Antibody Fv substitutions at a helical site on a hydrogenase

The target was a hydrogenase, or possibly one domain of it, and the binder was an antibody Fv with a heavy chain (HC) and a light chain (LC).

Target sequence: MAEYVKKIGVIAYIRKEAKEAQSAFEELGGESGIIAEAYEDLASELEDFPAAEVAPVRHGRWEEADWVEPDYSGFELIRTPKAAWRCSRCCNCFKKELLWKDNYCPNCGARMDGAE

Starting Fv: VH: EVQLQESGPSLVKPSQTLSLTCSVTGDSVATKEWSWIRKFPGNKLEYMGYIDYDADTFYHPSLKSRISITRDTSKNQHYLQLSSVTTEDTATYYCANLHRPYWGEGTLVTVSA VL: DIVLTQSPATLSVTPGDSVSLSCRASQSILPGLHWYQQKSHESPRLLIKYASTLLSGIPSRFSGSGSGTDFTLSINSVETEDFGMYFCQQRFSKLKTFGGGTKLEIK

Predicted structure:
């Protein structure tokens, strides 16, 4: 299973460690800035490192709704009470017989666990 | 794509202040270290100084009394000011990030009476 | 202050020649030396960092060596696009001093 980190956070960590290491070196009498230079170069290389295409997890819940569809004539709407699940995030509706309260919304991809 | 563009007057009179702007697109001025370098007639390069991501500065000791490097993160720009210029300050001025690296195209500033 | 002395000041060669450019530091700078190329009307281009590390996109005919005080940029089989100025820069101190340059020109 792949693990992911926020690149901005890793870069900030590298820069913090660089300042601490450079300061420790200077406290021992070091006169060079090369530690900070090397770490900043590393941070710059990481910025160029390809990022994975990921999205933040979005959360939603299934809400009971009526299913609405046109009749065969196309001039009237047929409303079937409580025949659909609606995603709380994107508002898309799905017929209950075609959706088993999936863990993710088929339309927007939200995780249907009610968390937020 | 990161682009750096120097701008400012191309002619400055002696004793005046040389002021240049570096406009950055494609990267954040607030999160990087930005340097100024100049090239004299005769192809000699001089490192002038930097401003870092904490807004701390470093200046060439021979310029320290006359130089200021600042930034405006809301405009995504950083600036060079060099006061009390003489004809010896005639040069092509570059802004750069030396760690990526990125360099601006350079702007020639002539100091002449 | 760290002084970088580049030699020769000018190097005249024919395409296909192999050349070496020298940069000597007034004190040890460890491997904290970078090499730049600057052609007419262009900004400096970083070729080599930390004495020997070739940047991505730089032709493999460029190489760097040295540590301490003596550093060399080598170009194996110079091409016509290689003519221009070459500068070393030290990154050992915050004052990122440049050398005086070597002009590589066509004979």
């Amino acid at each position: 299973m792949a693990e992911y980190v926020k690149k901005i956070g890793v870069i900030a960590y590298i820069r913090k460690e660089a300042k601490e290491a450079q300061s420790a070196f200077e406290e021992l009498g070091g006169e060079s800035g090369i530690i900070a230079e090397a770490y900043e170069d590393l941070a710059s290389e990481l910025e160029d490192f390809p990022a994975a295409e990921v999205a933040p997890v979005r959360h939603g819940r299934w809400e009971e709704a009526d299913w609405v569809e046109p009749d065969y004539s196309g001039f009237e709407l047929i409303r079937t009470p409580k025949a659909a699940w609606r995603c709380s995030r994107c508002c898309n509706c799905f017929k209950k017989e075609l959706l088993w309260k999936d863990n993710y919304c088929p339309n927007c991809g939200a995780r249907m666990d009610g968390a937020e | 794509e990161v682009q750096l563009q120097e701008s400012g007057p191309s002619l400055v009179k002696p004793s005046q202040t040389l002021s240049l702007t570096c406009s950055v697109t494609g990267d954040s001025v607030a999160t990087k270290e930005w340097s100024w370098i100049r090239k004299f007639p005769g192809n000699k390069l001089e490192y002038m100084g930097y401003i870092d991501y904490d807004a701390d500065t470093f200046y060439h000791p021979s310029l320290k009394s006359r130089i200021s490097i600042t930034r405006d993160t809301s405009k995504n720009q950083h600036y060079l000011q060099l006061s009390s210029v003489t004809t010896e300050d005639t040069a092509t001025y570059y802004c750069a990030n030396l760690h990526r690296p990125y360099w601006g195209e350079g702007t020639l500033v002539t100091v002449s009476a | 202050d760290i002084v970088l002395t580049q030699s020769p000041a000018t190097l005249s060669v024919t395409p296909g020649d192999s050349v070496s450019l020298s940069c000597r530091a007034s004190q040890s700078i460890l491997p904290g030396l970078h090499w730049y190329q600057q052609k007419s009307h262009e900004s400096p281009r970083l070729l080599i960092k930390y004495a020997s590390t070739l940047l991505s996109g730089i032709p493999s005919r460029f190489s760097g060596s040295g540590s301490g005080t003596d550093f060399t940029l080598s170009i194996n089989s110079v091409e016509t696009e290689d003519f221009g100025m070459y500068f070393c820069q030290q990154r050992f101190s915050k004052l990122k001093t440049f050398g005086g340059g070597t002009k590589l020109e066509i004979k």

The site was an almost entirely helical surface between target residues R15 and D48, rich in acidic side chains, with F25 and I34 among its nonpolar ones. Numbering runs sequentially along each chain rather than following an antibody convention, and residues without an HC or LC prefix belong to the target. All structures were computed, and every outcome rests on a predicted interface score, not a measured affinity.

(1) The first design combined HC D56→P in CDR-H2 with LC F92→L in CDR-L3. The starting Fv could not be placed reliably on the target, so neither old residue had assignable contacts. The pair was predicted to improve binding greatly and became the best design so far. LC L92 lay against F25, G33 and I34, while HC P56 made no consistent contact. Leucine plausibly suited this nonpolar patch, although an indirect contribution from proline could not be excluded.

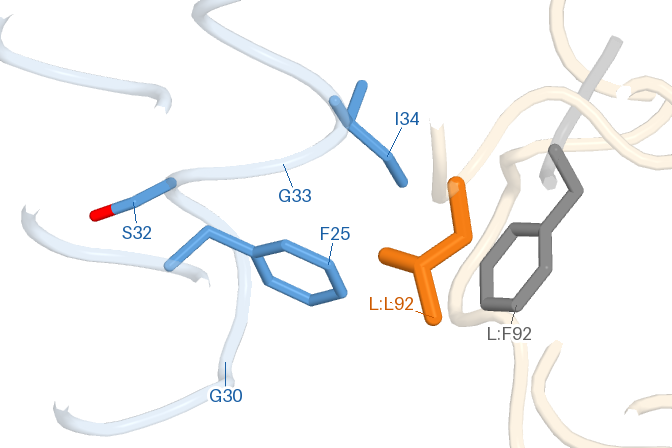
LC F92→L near F25, G33 and I34, with the old side chain in gray, the new one in orange and target residues in blue. Here and below, any dashes link polar atoms that lie close in one sampled model; the description keeps to bonds found in a majority of the models.

(2) HC P56→D restored the aspartate, and HC R100→K replaced a CDR-H3 arginine that rested against S44, E45 and D48 and formed a salt bridge to D48. The design was expected to be a weaker binder. HC D56 paired with K19 and HC K100 with E45 and D48, but lysine kept its packing only at S44, and hydrogen bonds from HC N97 and HC Y102 disappeared. Arginine's broad guanidinium group may have supplied more than charge.

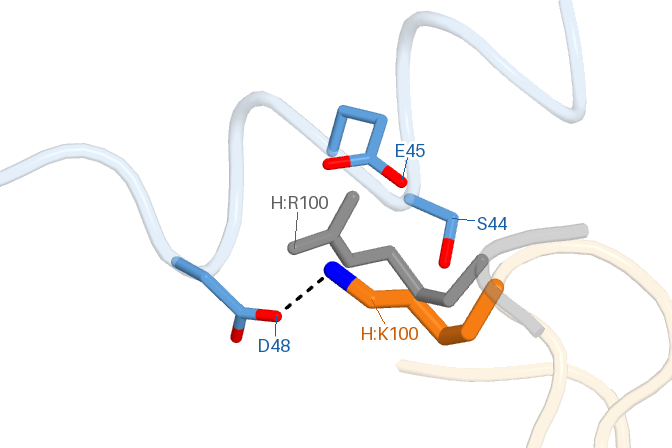
HC R100→K beside target S44, E45 and D48.

(3) LC I29→T altered a CDR-L1 residue that grazed I34, and LC S93→T altered one that sat against F25. Predicted binding was essentially unchanged, and neither substitution was kept. LC T29 lost touch with the target, and LC T93 only brushed F25. New hydrogen bonds to E37 from LC H34 and LC Y50 may have offset the packing lost at LC L30.

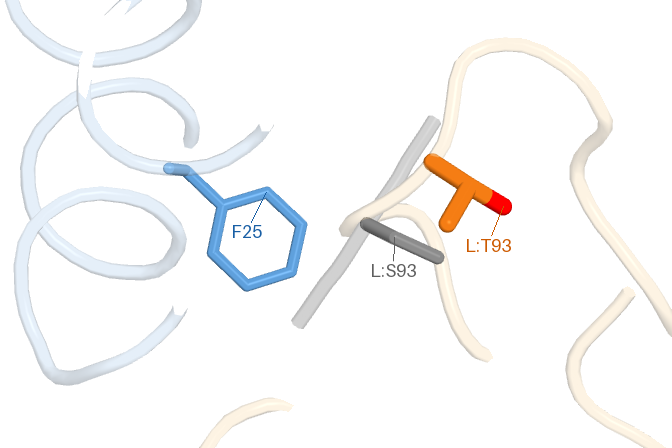
LC S93→T next to target F25.

(4) HC K32→R lengthened a CDR-H1 side chain paired with D48, while LC L92→F replaced the leucine against F25, G33 and I34. This combination was inferior by the score. HC R32 kept the salt bridge and reached E47 and the S44 backbone, but HC T31 lost E47 and LC F92 lost G33. The rigid ring perhaps fitted less well than leucine, though either substitution could have been responsible.

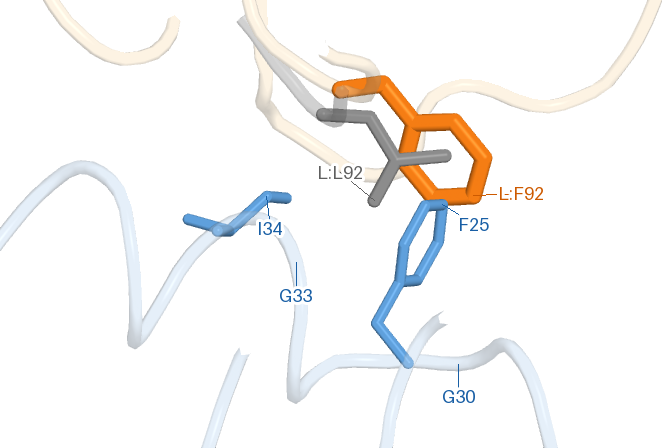
LC L92→F with target F25, G30, G33 and I34.

(5) Two tyrosines became arginines in HC Y53→R and HC Y102→R. The first had leaned on R15, and the second had packed against D48 and hydrogen-bonded to it. Together they were predicted to impair binding severely, leaving no dependable binding geometry. Added positive charge might seem suited to an acidic site, but HC R53 would have faced R15, and repulsion there was one possible cause.

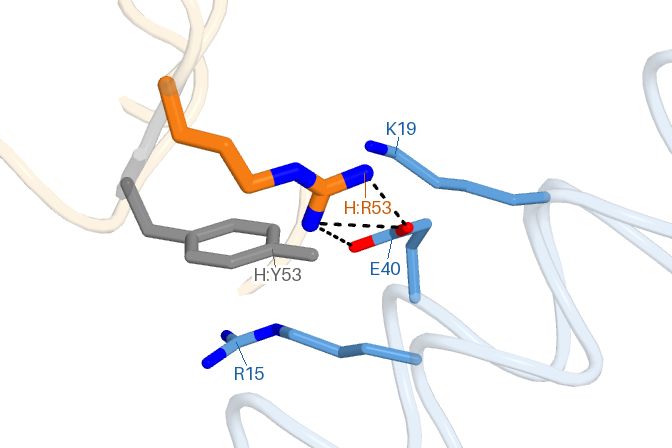
HC Y53→R near target R15, K19 and E40.

(6) HC Y53→Q exchanged the ring beside R15 for an amide, and LC K94→T shortened a lysine that lay along Q22 and paired with E26. A much weaker binder was expected, and its position on the target was uncertain. Threonine could not have supplied the salt bridge. Since neutral glutamine had now fared as poorly as arginine at HC 53, the ring itself may have mattered, although neither was tested alone.

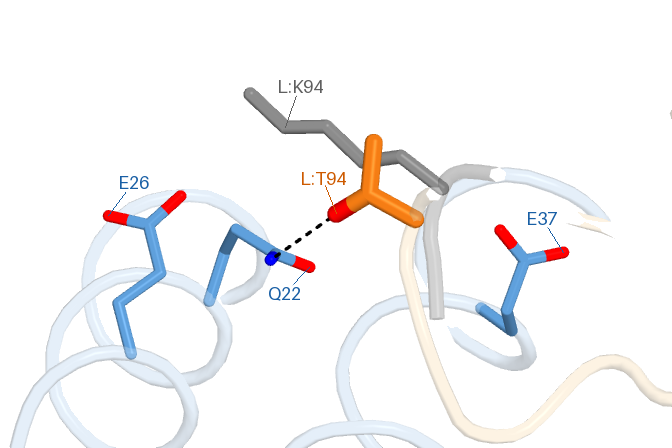
LC K94→T with target Q22, E26 and E37.

(7) Within CDR-L3, LC S93→V changed the serine against F25, and LC K96→P changed a lysine that formed a salt bridge to E37. The score placed this design below the best design so far. Neither new residue held a lasting contact, and HC N97 lost its bond to S44, despite gains elsewhere. Besides removing a charge, proline restricts the backbone and may have reshaped the loop.

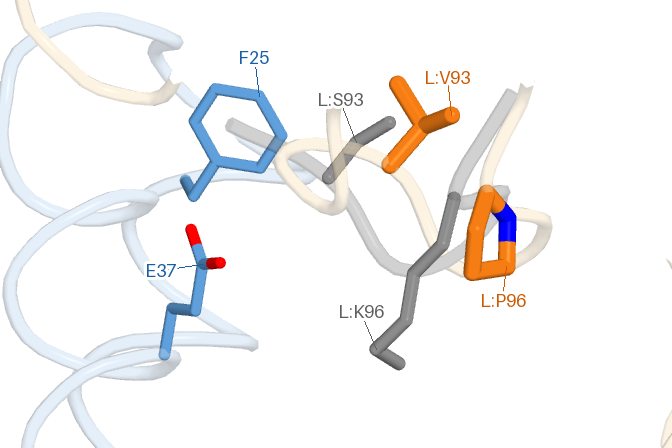
LC S93→V and LC K96→P with target F25 and E37.

(8) HC R100→W replaced the arginine spanning S44, E45 and D48, and LC L30→M replaced a leucine covering G30, E31 and I34. The predicted loss of binding was large, and no reliable complex emerged. Methionine is a fairly conservative replacement, so the likelier cause was tryptophan, which is bulky and cannot form a salt bridge with D48.

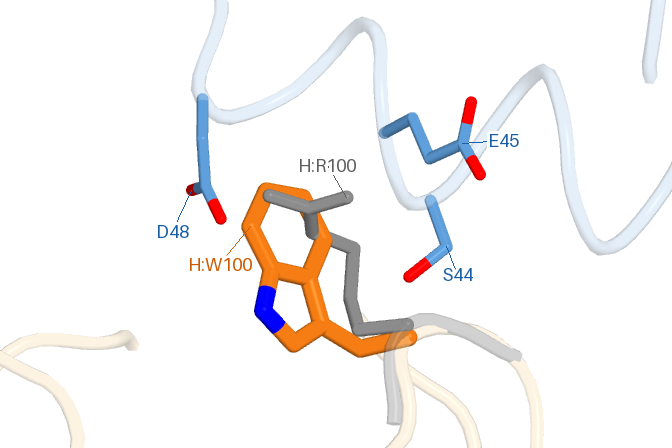
HC R100→W beside target S44, E45 and D48.

(9) HC T31→V changed a residue that touched E47 and bonded to R15 through its backbone, while LC L30→N made the leucine against G30, E31 and I34 polar. The design scored about level with the best design so far and was not adopted. HC V31 preserved threonine's contacts, suggesting that the hydroxyl was dispensable. LC N30 only skimmed I34 and LC K96 lost its salt bridge, but new contacts with E37 from HC H99 and LC Y50 may have compensated.

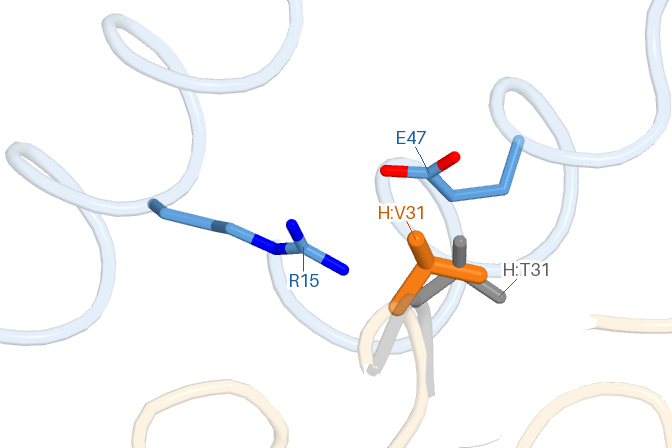
HC T31→V with target R15 and E47.

(10) HC D54→N neutralized the partner of K19, and HC N97→Q extended a side chain hydrogen-bonded to S44. Binding was predicted to be greatly impaired, and the Fv could no longer be positioned with confidence. Although both substitutions were chemically modest, one removed a complementary charge and the other may have displaced an amide from its partner. Their effects could not be separated.

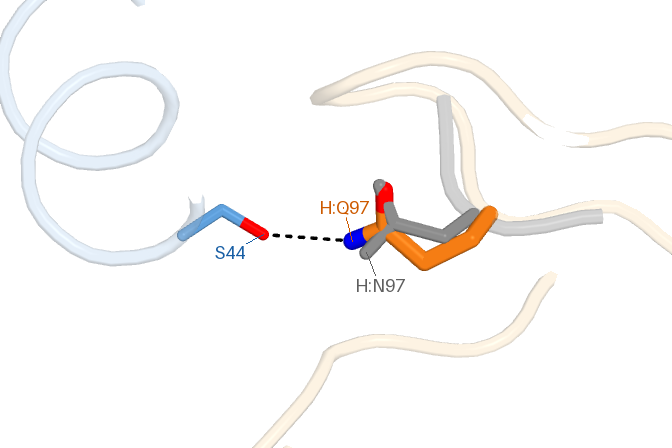
HC N97→Q next to target S44.

(11) HC Y102→N replaced the tyrosine contacting D48, and LC L92→Y replaced the leucine on F25, G33 and I34. The result was far inferior by the score, with no trustworthy pose. Asparagine lacks tyrosine's reach and packing surface, while tyrosine at LC 92 would have brought bulk and a hydroxyl to a nonpolar patch. Either could have unsettled the interface.

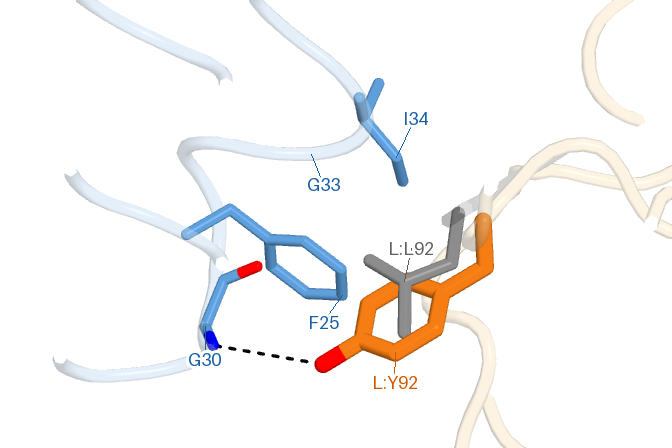
LC L92→Y with target F25, G30, G33 and I34.

(12) HC K32→H exchanged the lysine paired with D48 for an imidazole, and LC P31→Y enlarged a CDR-L1 residue in marginal contact with I34. This design was expected to be a stronger binder, and both substitutions were carried forward. HC H32 hydrogen-bonded to S44 and D48 and nestled against S44 and E47. LC Y31 covered E31 and I34 and hydrogen-bonded to E31. Each ring combined packing with polar bonding, which probably outweighed the lost salt bridge.

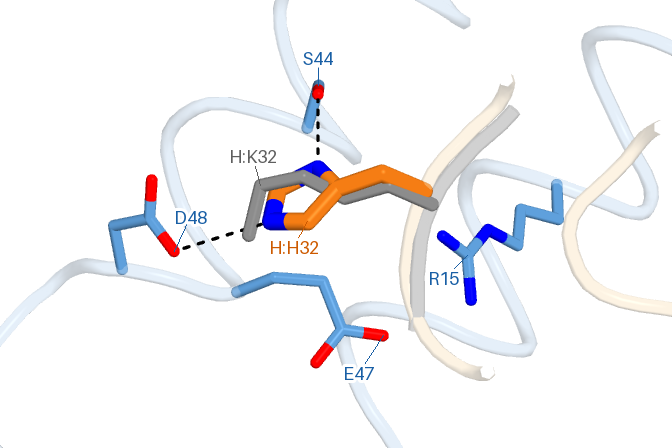
HC K32→H near target R15, S44, E47 and D48.

(13) LC Y50→A truncated a CDR-L2 tyrosine that lay over I34 and A38 and hydrogen-bonded to D41 and the A38 backbone. It accompanied LC S93→A, at the serine against F25. Predicted binding fell sharply. LC A50 made no persistent contact, and LC A93 only grazed Q22, F25 and E26. The tyrosine's extensive interactions made it the more probable source of the loss.

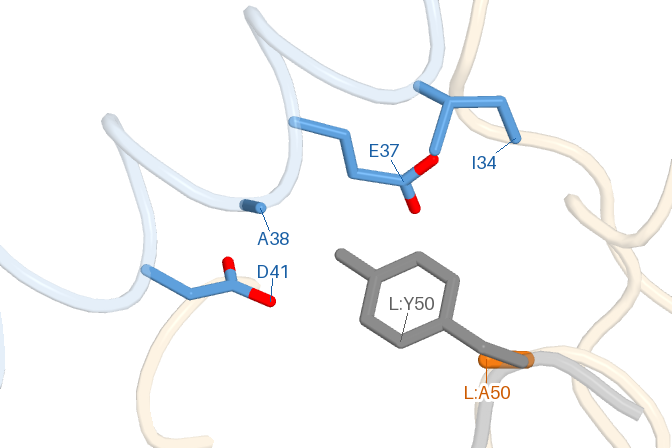
LC Y50→A with target I34, E37, A38 and D41.

(14) HC N97→D charged the residue bonded to S44, and LC L92→F revisited the leucine, which now touched F25 and I34. The design was inferior by the score. HC D97 made only faint contact with S44, and HC H32 lost its bond to D48. LC F92 reached G30, which LC L30 ceased to touch. A carboxylate probably suited the acidic helix poorly, although phenylalanine at LC 92 had also featured in design 4.

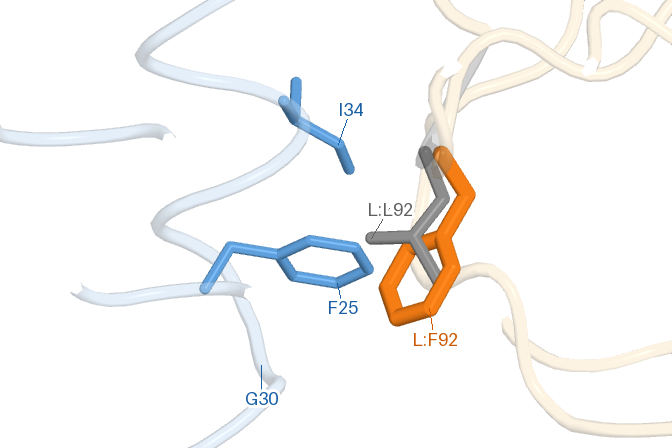
LC L92→F with target F25, G30 and I34.

(15) HC E33→I in CDR-H1 was combined with HC P56→D, neither old residue having held a regular contact with the target. The pair was predicted to improve binding and became the best design so far. HC I33 settled against E40, HC Y53 gained packing and a hydrogen bond there, and HC D52 no longer lay close to that like charge. HC D56 made no consistent contact, and the bonds from HC H32 to S44 and HC Y102 to D48 lapsed. Exchanging an acid for a hydrophobic side chain near E40 most likely explained the gain.

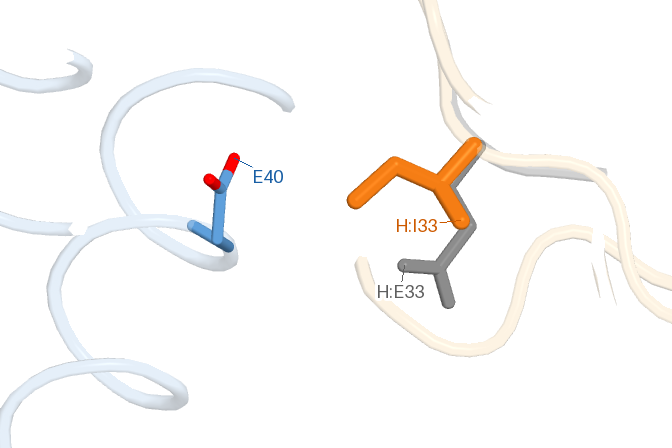
HC E33→I next to target E40.

(16) HC H99→L replaced a histidine that lay against E40 and D41 and hydrogen-bonded to D41. LC R91→N replaced an arginine forming salt bridges to E37 and D41. The design was expected to bind far more weakly. HC L99 retained the packing and LC N91 hydrogen-bonded to E37, but neither bonded to D41, and HC R100 lost packing at S44 and D48. Depriving these central carboxylates of their partners was probably costly.

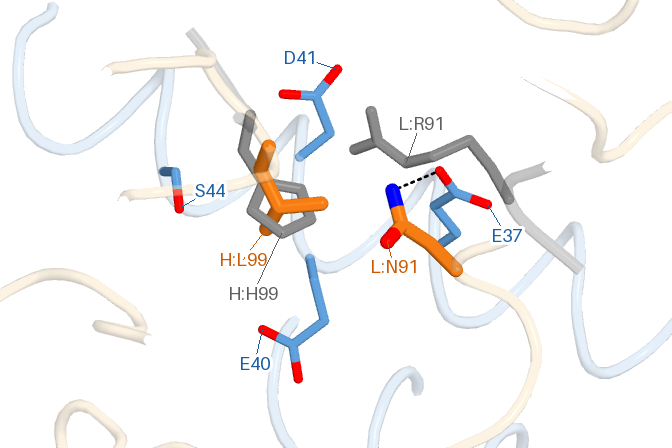
HC H99→L and LC R91→N with target E37, E40, D41 and S44.

(17) HC R100→K again replaced the arginine across S44, E45 and D48, this time alongside LC L92→I at the leucine on F25 and I34. These substitutions were predicted to impair binding. LC I92 kept leucine's contacts and added G33 and a backbone hydrogen bond to Q22. HC K100 still paired with D48 but packed only against S44, and HC H32 lost its bond to D48. As in design 2, lysine's narrower coverage was a plausible cause.

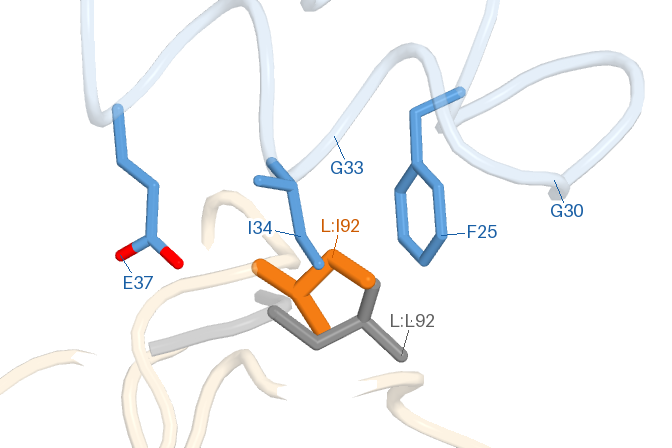
LC L92→I with target F25, G33, I34 and E37.

Design 15 was the best overall, far superior to the starting Fv by the score and with a confidently predicted interface. It carried HC K32→H, HC E33→I, LC P31→Y and LC F92→L, with HC 56 back at its original aspartate.

Final Fv: VH: EVQLQESGPSLVKPSQTLSLTCSVTGDSVATHIWSWIRKFPGNKLEYMGYIDYDADTFYHPSLKSRISITRDTSKNQHYLQLSSVTTEDTATYYCANLHRPYWGEGTLVTVSA VL: DIVLTQSPATLSVTPGDSVSLSCRASQSILYGLHWYQQKSHESPRLLIKYASTLLSGIPSRFSGSGSGTDFTLSINSVETEDFGMYFCQQRLSKLKTFGGGTKLEIK

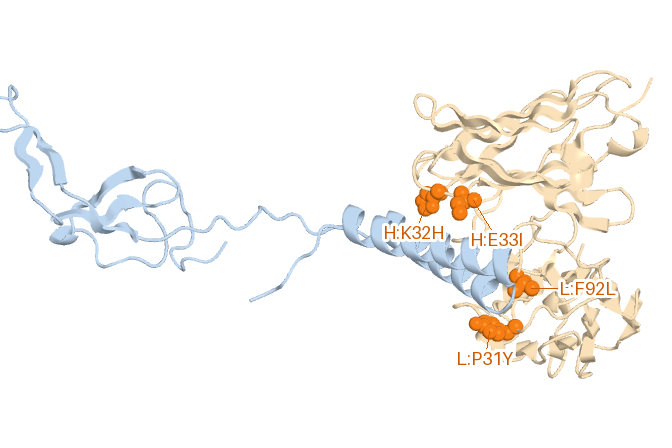
The final complex, with the target in pale blue, the Fv in pale orange and side chains differing from the start as orange spheres.

Because substitutions came in pairs, preferences at single positions remain inferences. Along the acidic helix, the predictions favored arginine at LC 91 for E37 and D41, histidine at HC 99 for D41, and arginine at HC 100 for D48, with lysine at LC 94 meeting E26 nearby. They also favored rings that both packed and hydrogen-bonded: histidine at HC 32 and tyrosine at HC 53, LC 31 and LC 50. Nonpolar contact came from leucine at LC 92 against F25 and I34, and from isoleucine at HC 33 against E40. LC 29, LC 30, HC 31 and HC 56 appeared more tolerant. The predictions argued against aromatic residues at LC 92, lysine or tryptophan at HC 100, acids at HC 33 or HC 97, and the loss of partners for D41. Positive charge alone did not appear sufficient, and the favored side chains also covered the helical surface around the groups they bound.